Engineer: The target is an AB hydrolase-1 domain-containing protein from Conyzicola: MPELPATTWGDPRAARRALLVHGLTSSGATWWRVGDSLAKAGWHVTAVDLRGNGDAPVADGYAFADYAGDLPGSGWDAVVGHSLGGAVATVAALRAGFTRRLVLLDPALVLPSAELDGLLAGELGELGLDEAGFRELRPAWHPLDVSHKATATAKATADMVTRTIAHNTPWDVLDDARRLAVPTLLVGGDHAVYSMLPTATADELVAANPLIDYRVIEGSGHSPHRDRPDETLALLREWLG

The starting minibinder is: SEEERRLVRRVIEVLQRLVEAQKAAGKEVYELAIAYFEKVLRELDEAGDGQGEVVKRRGFDLETVEILEGFLERVEQ

This is the structural model for those sequences.
Amino acid sequence: MPELPATTWGDPRAARRALLVHGLTSSGATWWRVGDSLAKAGWHVTAVDLRGNGDAPVADGYAFADYAGDLPGSGWDAVVGHSLGGAVATVAALRAGFTRRLVLLDPALVLPSAELDGLLAGELGELGLDEAGFRELRPAWHPLDVSHKATATAKATADMVTRTIAHNTPWDVLDDARRLAVPTLLVGGDHAVYSMLPTATADELVAANPLIDYRVIEGSGHSPHRDRPDETLALLREWLG
Amino acid sequence: SEEERRLVRRVIEVLQRLVEAQKAAGKEVYELAIAYFEKVLRELDEAGDGQGEVVKRRGFDLETVEILEGFLERVEQ
Repeated sequence: MPELPATTWGDPRAARRALLVHGLTSSGATWWRVGDSLAKAGWHVTAVDLRGNGDAPVADGYAFADYAGDLPGSGWDAVVGHSLGGAVATVAALRAGFTRRLVLLDPALVLPSAELDGLLAGELGELGLDEAGFRELRPAWHPLDVSHKATATAKATADMVTRTIAHNTPWDVLDDARRLAVPTLLVGGDHAVYSMLPTATADELVAANPLIDYRVIEGSGHSPHRDRPDETLALLREWLG
Repeated sequence: SEEERRLVRRVIEVLQRLVEAQKAAGKEVYELAIAYFEKVLRELDEAGDGQGEVVKRRGFDLETVEILEGFLERVEQ
């Protein structure tokens, strides 16, 4: 796999470096608000396009290890992963020295078969939406969240979605999460709205690994950085220091 | 190509069976997916045979169709 396309924010000479890892049918550009916010706080931020997404070429393999093997660099001061990107970042963070801290936004760590079927159907349906369709589906999202999601979705493929789910069935990186050796924040969506991170899973991880903390963004669905951006950004800045 | 169109039609048939198998709840998601593949089929018809590269980036091969058919079997159980 060639070097992944990336979007960057902030001074490349900044003392602290962050890597942002998106979920299915998204791209590095969908991190625009997080990237800008961290850059203003003195970070140099890199957001990649994962294989088969954004401007990154398609591939044959879409296992978590394939995704994780594409991630650039090492010695990151923080890695932030969302959804699929949360599972990918978890696997990558098992490499010693890959990152000093990890933040997982509503990560897809363990998904039962029924959840995977729903995810497949939902993602395939979203491939048919344009910007107006996403605006209708997500009326509370910022216009740039809608625009970047629609652009990224237009570049995604049904092959990438289908193979990502199939190549990671059963979908389970819980043992990897238990073995994380760096401070890790799990940021869940609100189950009164929607979350891919069951409370029982998060509680089990916190009990099993003293480096893992868990916070919920009240009122957020699956995408805290889009659904409740102010609260999510405040939490990121607080936790990352 | 004609092969690509056949594979897309086969996916539509799988999704239509999923809609028929679902009770009232849940079928809307599969109907959105059907609409997507109907759009892909129209694009293949408009592009003709000379546009195979575009379809490779956004279409299916046989392995992908077989994976989707396996999911149908799971949903029907």

Analyst: Every structure and binding effect here comes from computation rather than measurement.

Engineer: What does A33P+Y36W do to the binder?

Analyst: Computed binding goes down. Both substitutions sit in helix 2, which proline could distort, but neither design has a reliable pose, so contacts cannot assign blame.

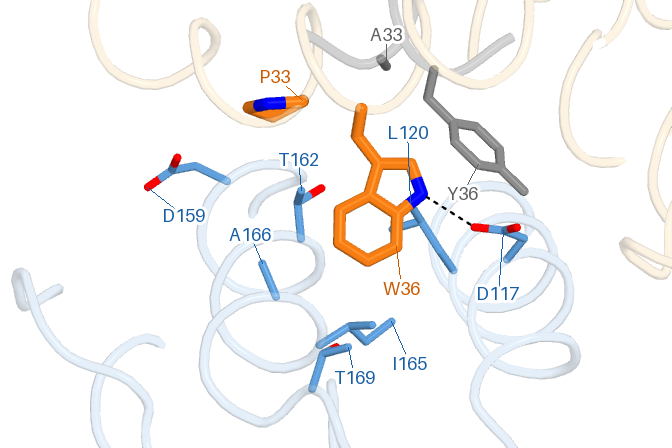
A33P+Y36W, old binder overlaid on the new pose, with old side chains gray, new ones orange, and target residues including D117, L120, D159 and T162 blue. Here and below, any dashes link polar atoms that lie close in one sampled model; the text follows the consensus of the predictions, so the two can differ.

Engineer: And L68R, in helix 4?

Analyst: It is a poorer predicted binder than the start. A charge replaces a hydrophobic side chain, but the placement stays too uncertain to explain the loss.

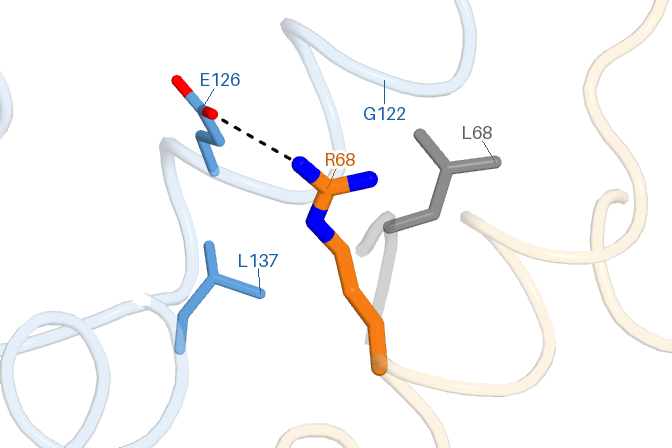
L68R, old binder overlaid on the new pose, with target G122, E126 and L137.

Engineer: What about G59A, in a loop?

Analyst: Computed binding goes up sharply, and this mutant becomes the incumbent. A credible pose emerges, although A59 makes no lasting target contact. Alanine might restrict the loop helpfully in this particular sequence.

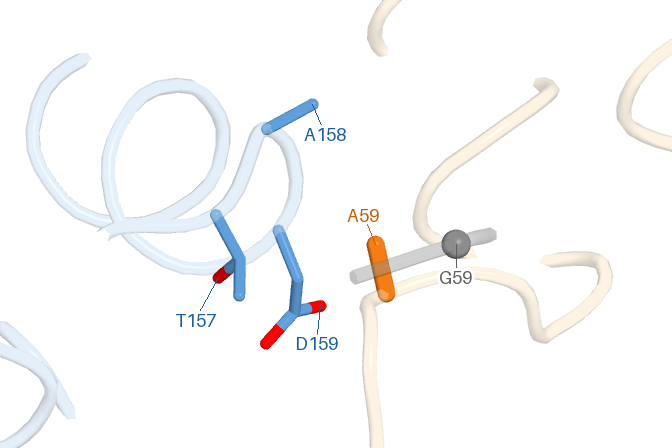
G59A with target T157, A158 and D159.

Engineer: Keeping A59, what happens with Q22M?

Analyst: It is computed to be strongly unfavorable. Q22, in helix 1, has no persistent contact with the target, yet with methionine the pose becomes unreliable. The contacts don't say why.

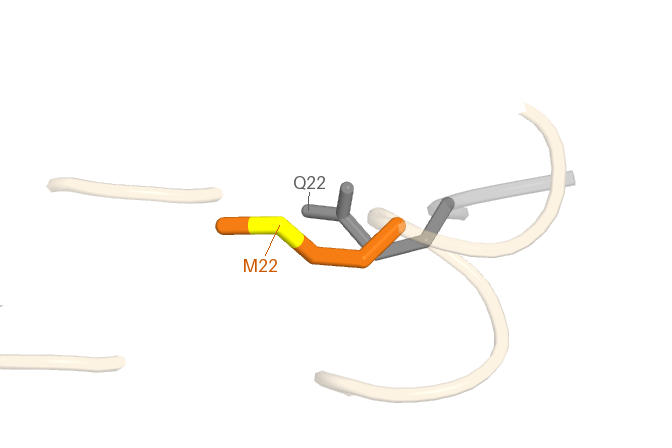
Q22M overlaid on the earlier pose, with no target residue near enough to draw.

Engineer: How does L32V fare?

Analyst: It is a much poorer predicted binder. L32, in helix 2, rests against target G125 and L129, and with valine no clear pose remains. The shorter, beta-branched side chain may fit that surface badly.

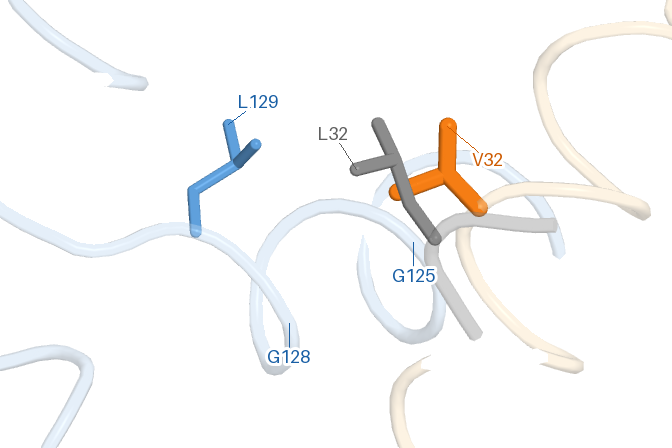
L32V with target G125, G128 and L129.

Engineer: What comes of R9E+V29E?

Analyst: Computed binding goes up, and both join A59 in the incumbent. Position 9, in helix 1, has no stable target contact before or after. In helix 2, V29 grazes target A121, G122 and G125, whereas E29 keeps no regular contact. The pose shifts: binder A33 moves from target L124 to A121, and binder Y36 trades its packing and backbone hydrogen bond at target A158 for packing against L124 and G125. The added negative charge may encourage this, but neither substitution can be credited alone.

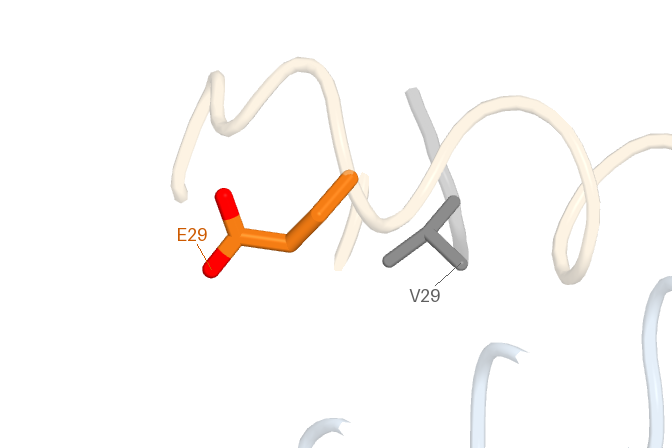
V29E, old binder overlaid on the new pose, with no target residue in drawing range.

Engineer: And R58V+E63W?

Analyst: The pair is computed to be very unfavorable, and leaves no dependable pose. R58, in helix 3, shares a backbone hydrogen bond with target A158. E63, in helix 4, lies against target R163, forms a salt bridge with it and hydrogen-bonds to H167. Tryptophan cannot make that salt bridge, a plausible cause, though valine may contribute.

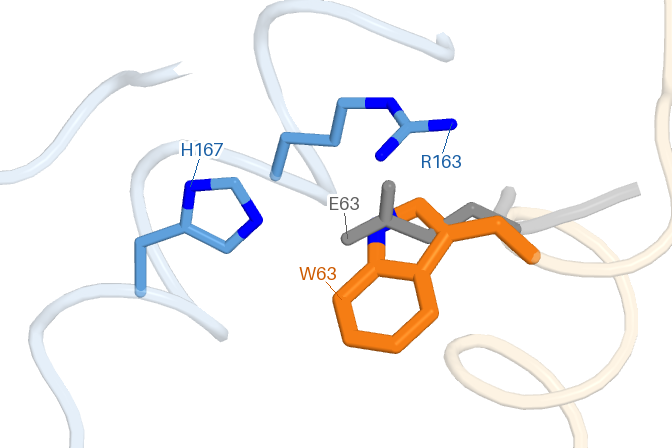
E63W with target R163 and H167.

Engineer: What if A59G restores the glycine?

Analyst: This is a far better predicted binder and the new incumbent, retaining E9 and E29. By now A59 sits against target T157 and D159; G59 instead makes a backbone-to-backbone hydrogen bond with D159. Glycine's flexibility may permit that bond in the shifted pose. Since alanine wins before R9E+V29E, the preference appears to depend on the rest of the binder.

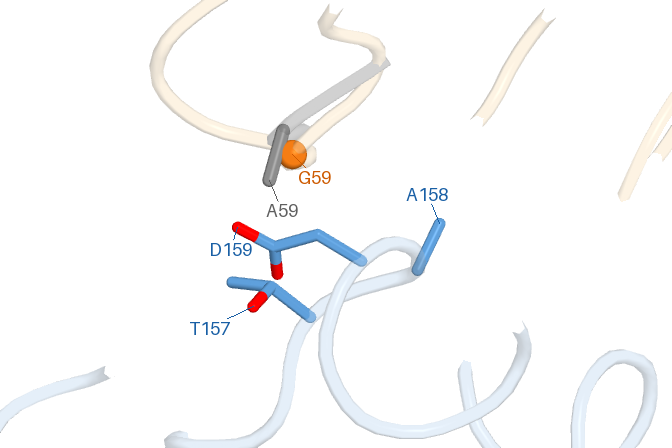
A59G with target T157, A158 and D159.

Engineer: From there, what does L32F+D61V do?

Analyst: Computed binding goes down steeply, with no convincing pose. L32 contacts target G125, E126 and L129, where phenylalanine may be too bulky. Binder loop residue D61 sits near the like charge of target D159 but forms a salt bridge with R163; valine removes both the repulsion and the attraction. Either substitution could be responsible.

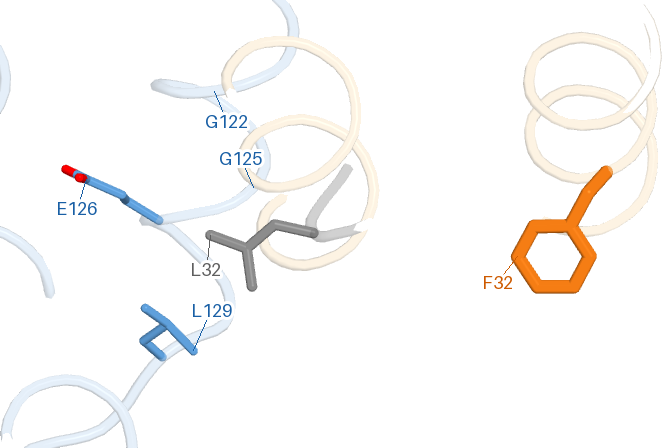
L32F overlaid on the earlier pose, with target G122, G125, E126 and L129.

Engineer: And L32I alone?

Analyst: It is computed to be unfavorable. Isoleucine keeps target G125 and picks up G122 but loses E126 and L129. A new hydrogen bond from binder T64 to target T162 apparently doesn't compensate. As with valine, branching near the backbone seems to suit this spot less than leucine's shape.

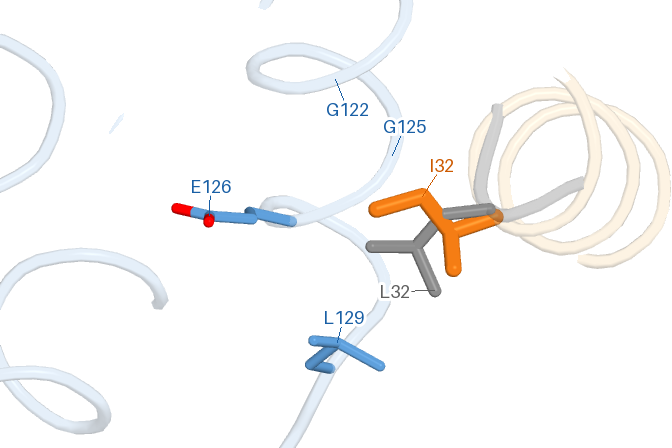
L32I with target G122, G125, E126 and L129.

Engineer: How about G70S?

Analyst: Computed binding is about level, so the incumbent stays. Neither residue at this helix 4 position consistently touches the target.

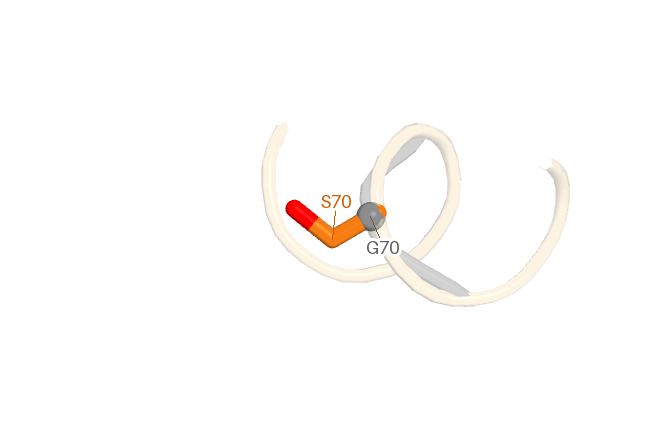
G70S, with no target residue close enough to show.

Engineer: What does R58M change?

Analyst: Little in predicted binding, and it isn't kept. Methionine preserves the hydrogen bond to target A158, which uses only backbone atoms. That suggests arginine's charge is dispensable, though it doesn't show that valine is tolerated.

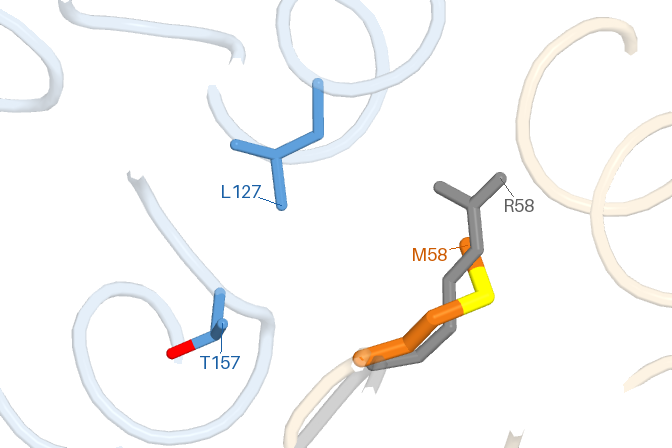
R58M with target L127 and T157.

Engineer: And F37S, in helix 2?

Analyst: It is computed to be roughly neutral, so F37 stays. Serine gives up the ring's contact with target L124, while binder L32 gains target L137 and binder F71 gains target A121. These may offset the loss.

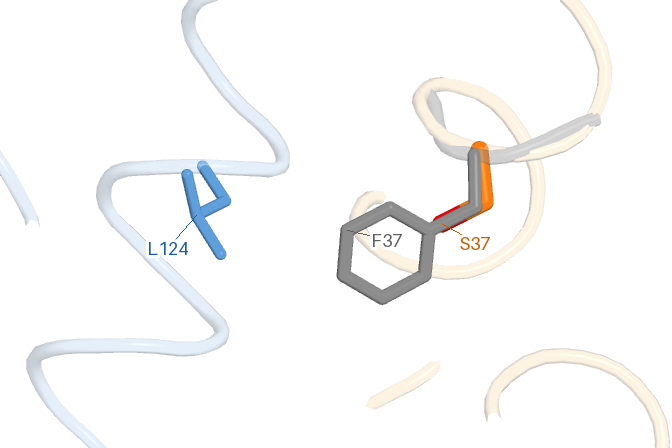
F37S with target L124.

Engineer: What happens with A33K?

Analyst: The mutant is a much poorer predicted binder. A33 nestles against target A121, whereas lysine only brushes G122 and G125. Along helix 2, Y30 loses target A121, L32 loses target G125, and K39 loses its hydrogen bond to target G128, although binder L68 gains target L120. The long, charged side chain probably keeps the helix from seating closely.

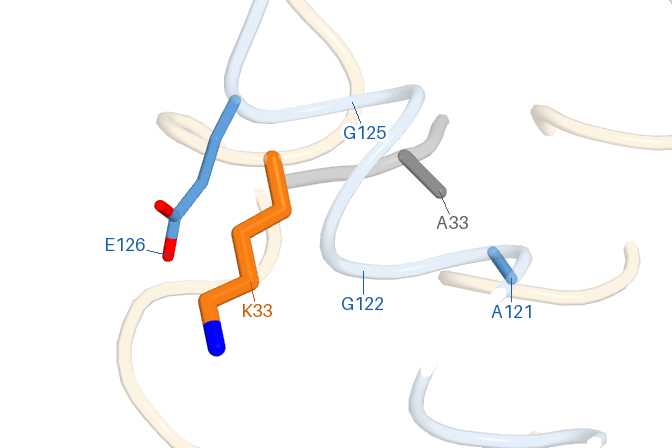
A33K with target A121, G122, G125 and E126.

Engineer: And E31R?

Analyst: Computed binding hardly moves, and the incumbent stands. Neither side chain at this helix 2 position steadily engages the target, which may be why reversing the charge is tolerated.

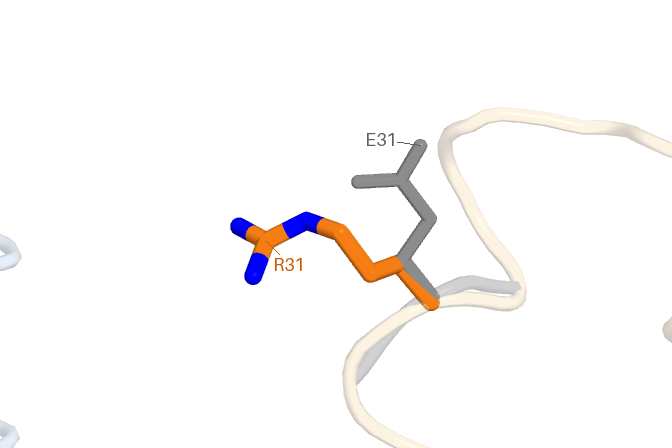
E31R, with no target residue near enough to appear.

Engineer: Which design is best overall?

Analyst: The start plus R9E+V29E, a far better predicted binder than the original, with a confidently modelled interface: SEEERRLVERVIEVLQRLVEAQKAAGKEEYELAIAYFEKVLRELDEAGDGQGEVVKRRGFDLETVEILEGFLERVEQ

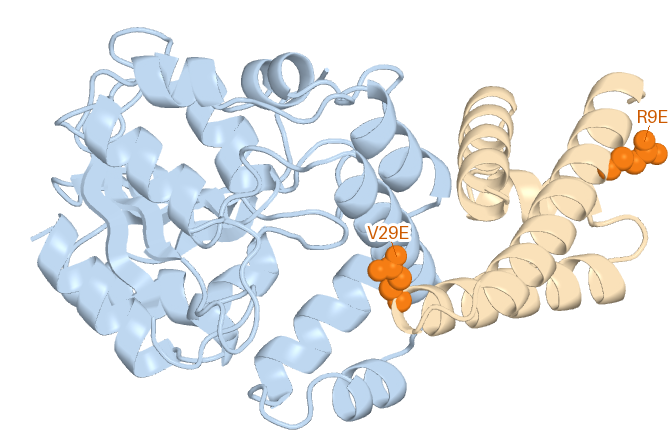
The final complex, target pale blue and binder pale orange, with the R9E and V29E side chains as orange spheres.

Engineer: So what does this target want from a binder?

Analyst: The predictions favor close packing of helix 2 along the target's A121 to L129 stretch, where alanine and glycines leave a shallow surface. That means leucine at binder position 32, a small residue at 33, tyrosines at 30 and 36, and K39 donating a hydrogen bond to the target's G128 backbone.

In this pose they also favor backbone hydrogen bonds from binder 58 and 59 to target A158 and D159, with glycine at 59, and acidic D61 and E63 facing target R163. Binder F60, T64, I67 and L68 supply mostly hydrophobic packing between target A158 and A166, while binder F71 and R74 meet target D117, the arginine through a salt bridge; no mutant probes these. The glutamates at 9 and 29 help computed binding as a pair despite lacking steady contacts.

Binder positions 31, 37, 58 and 70 each tolerate a substitution. The predictions argue against beta-branching at 32, lysine at 33, methionine at 22 and, less certainly because those substitutions come in pairs, removing either acid beside target R163.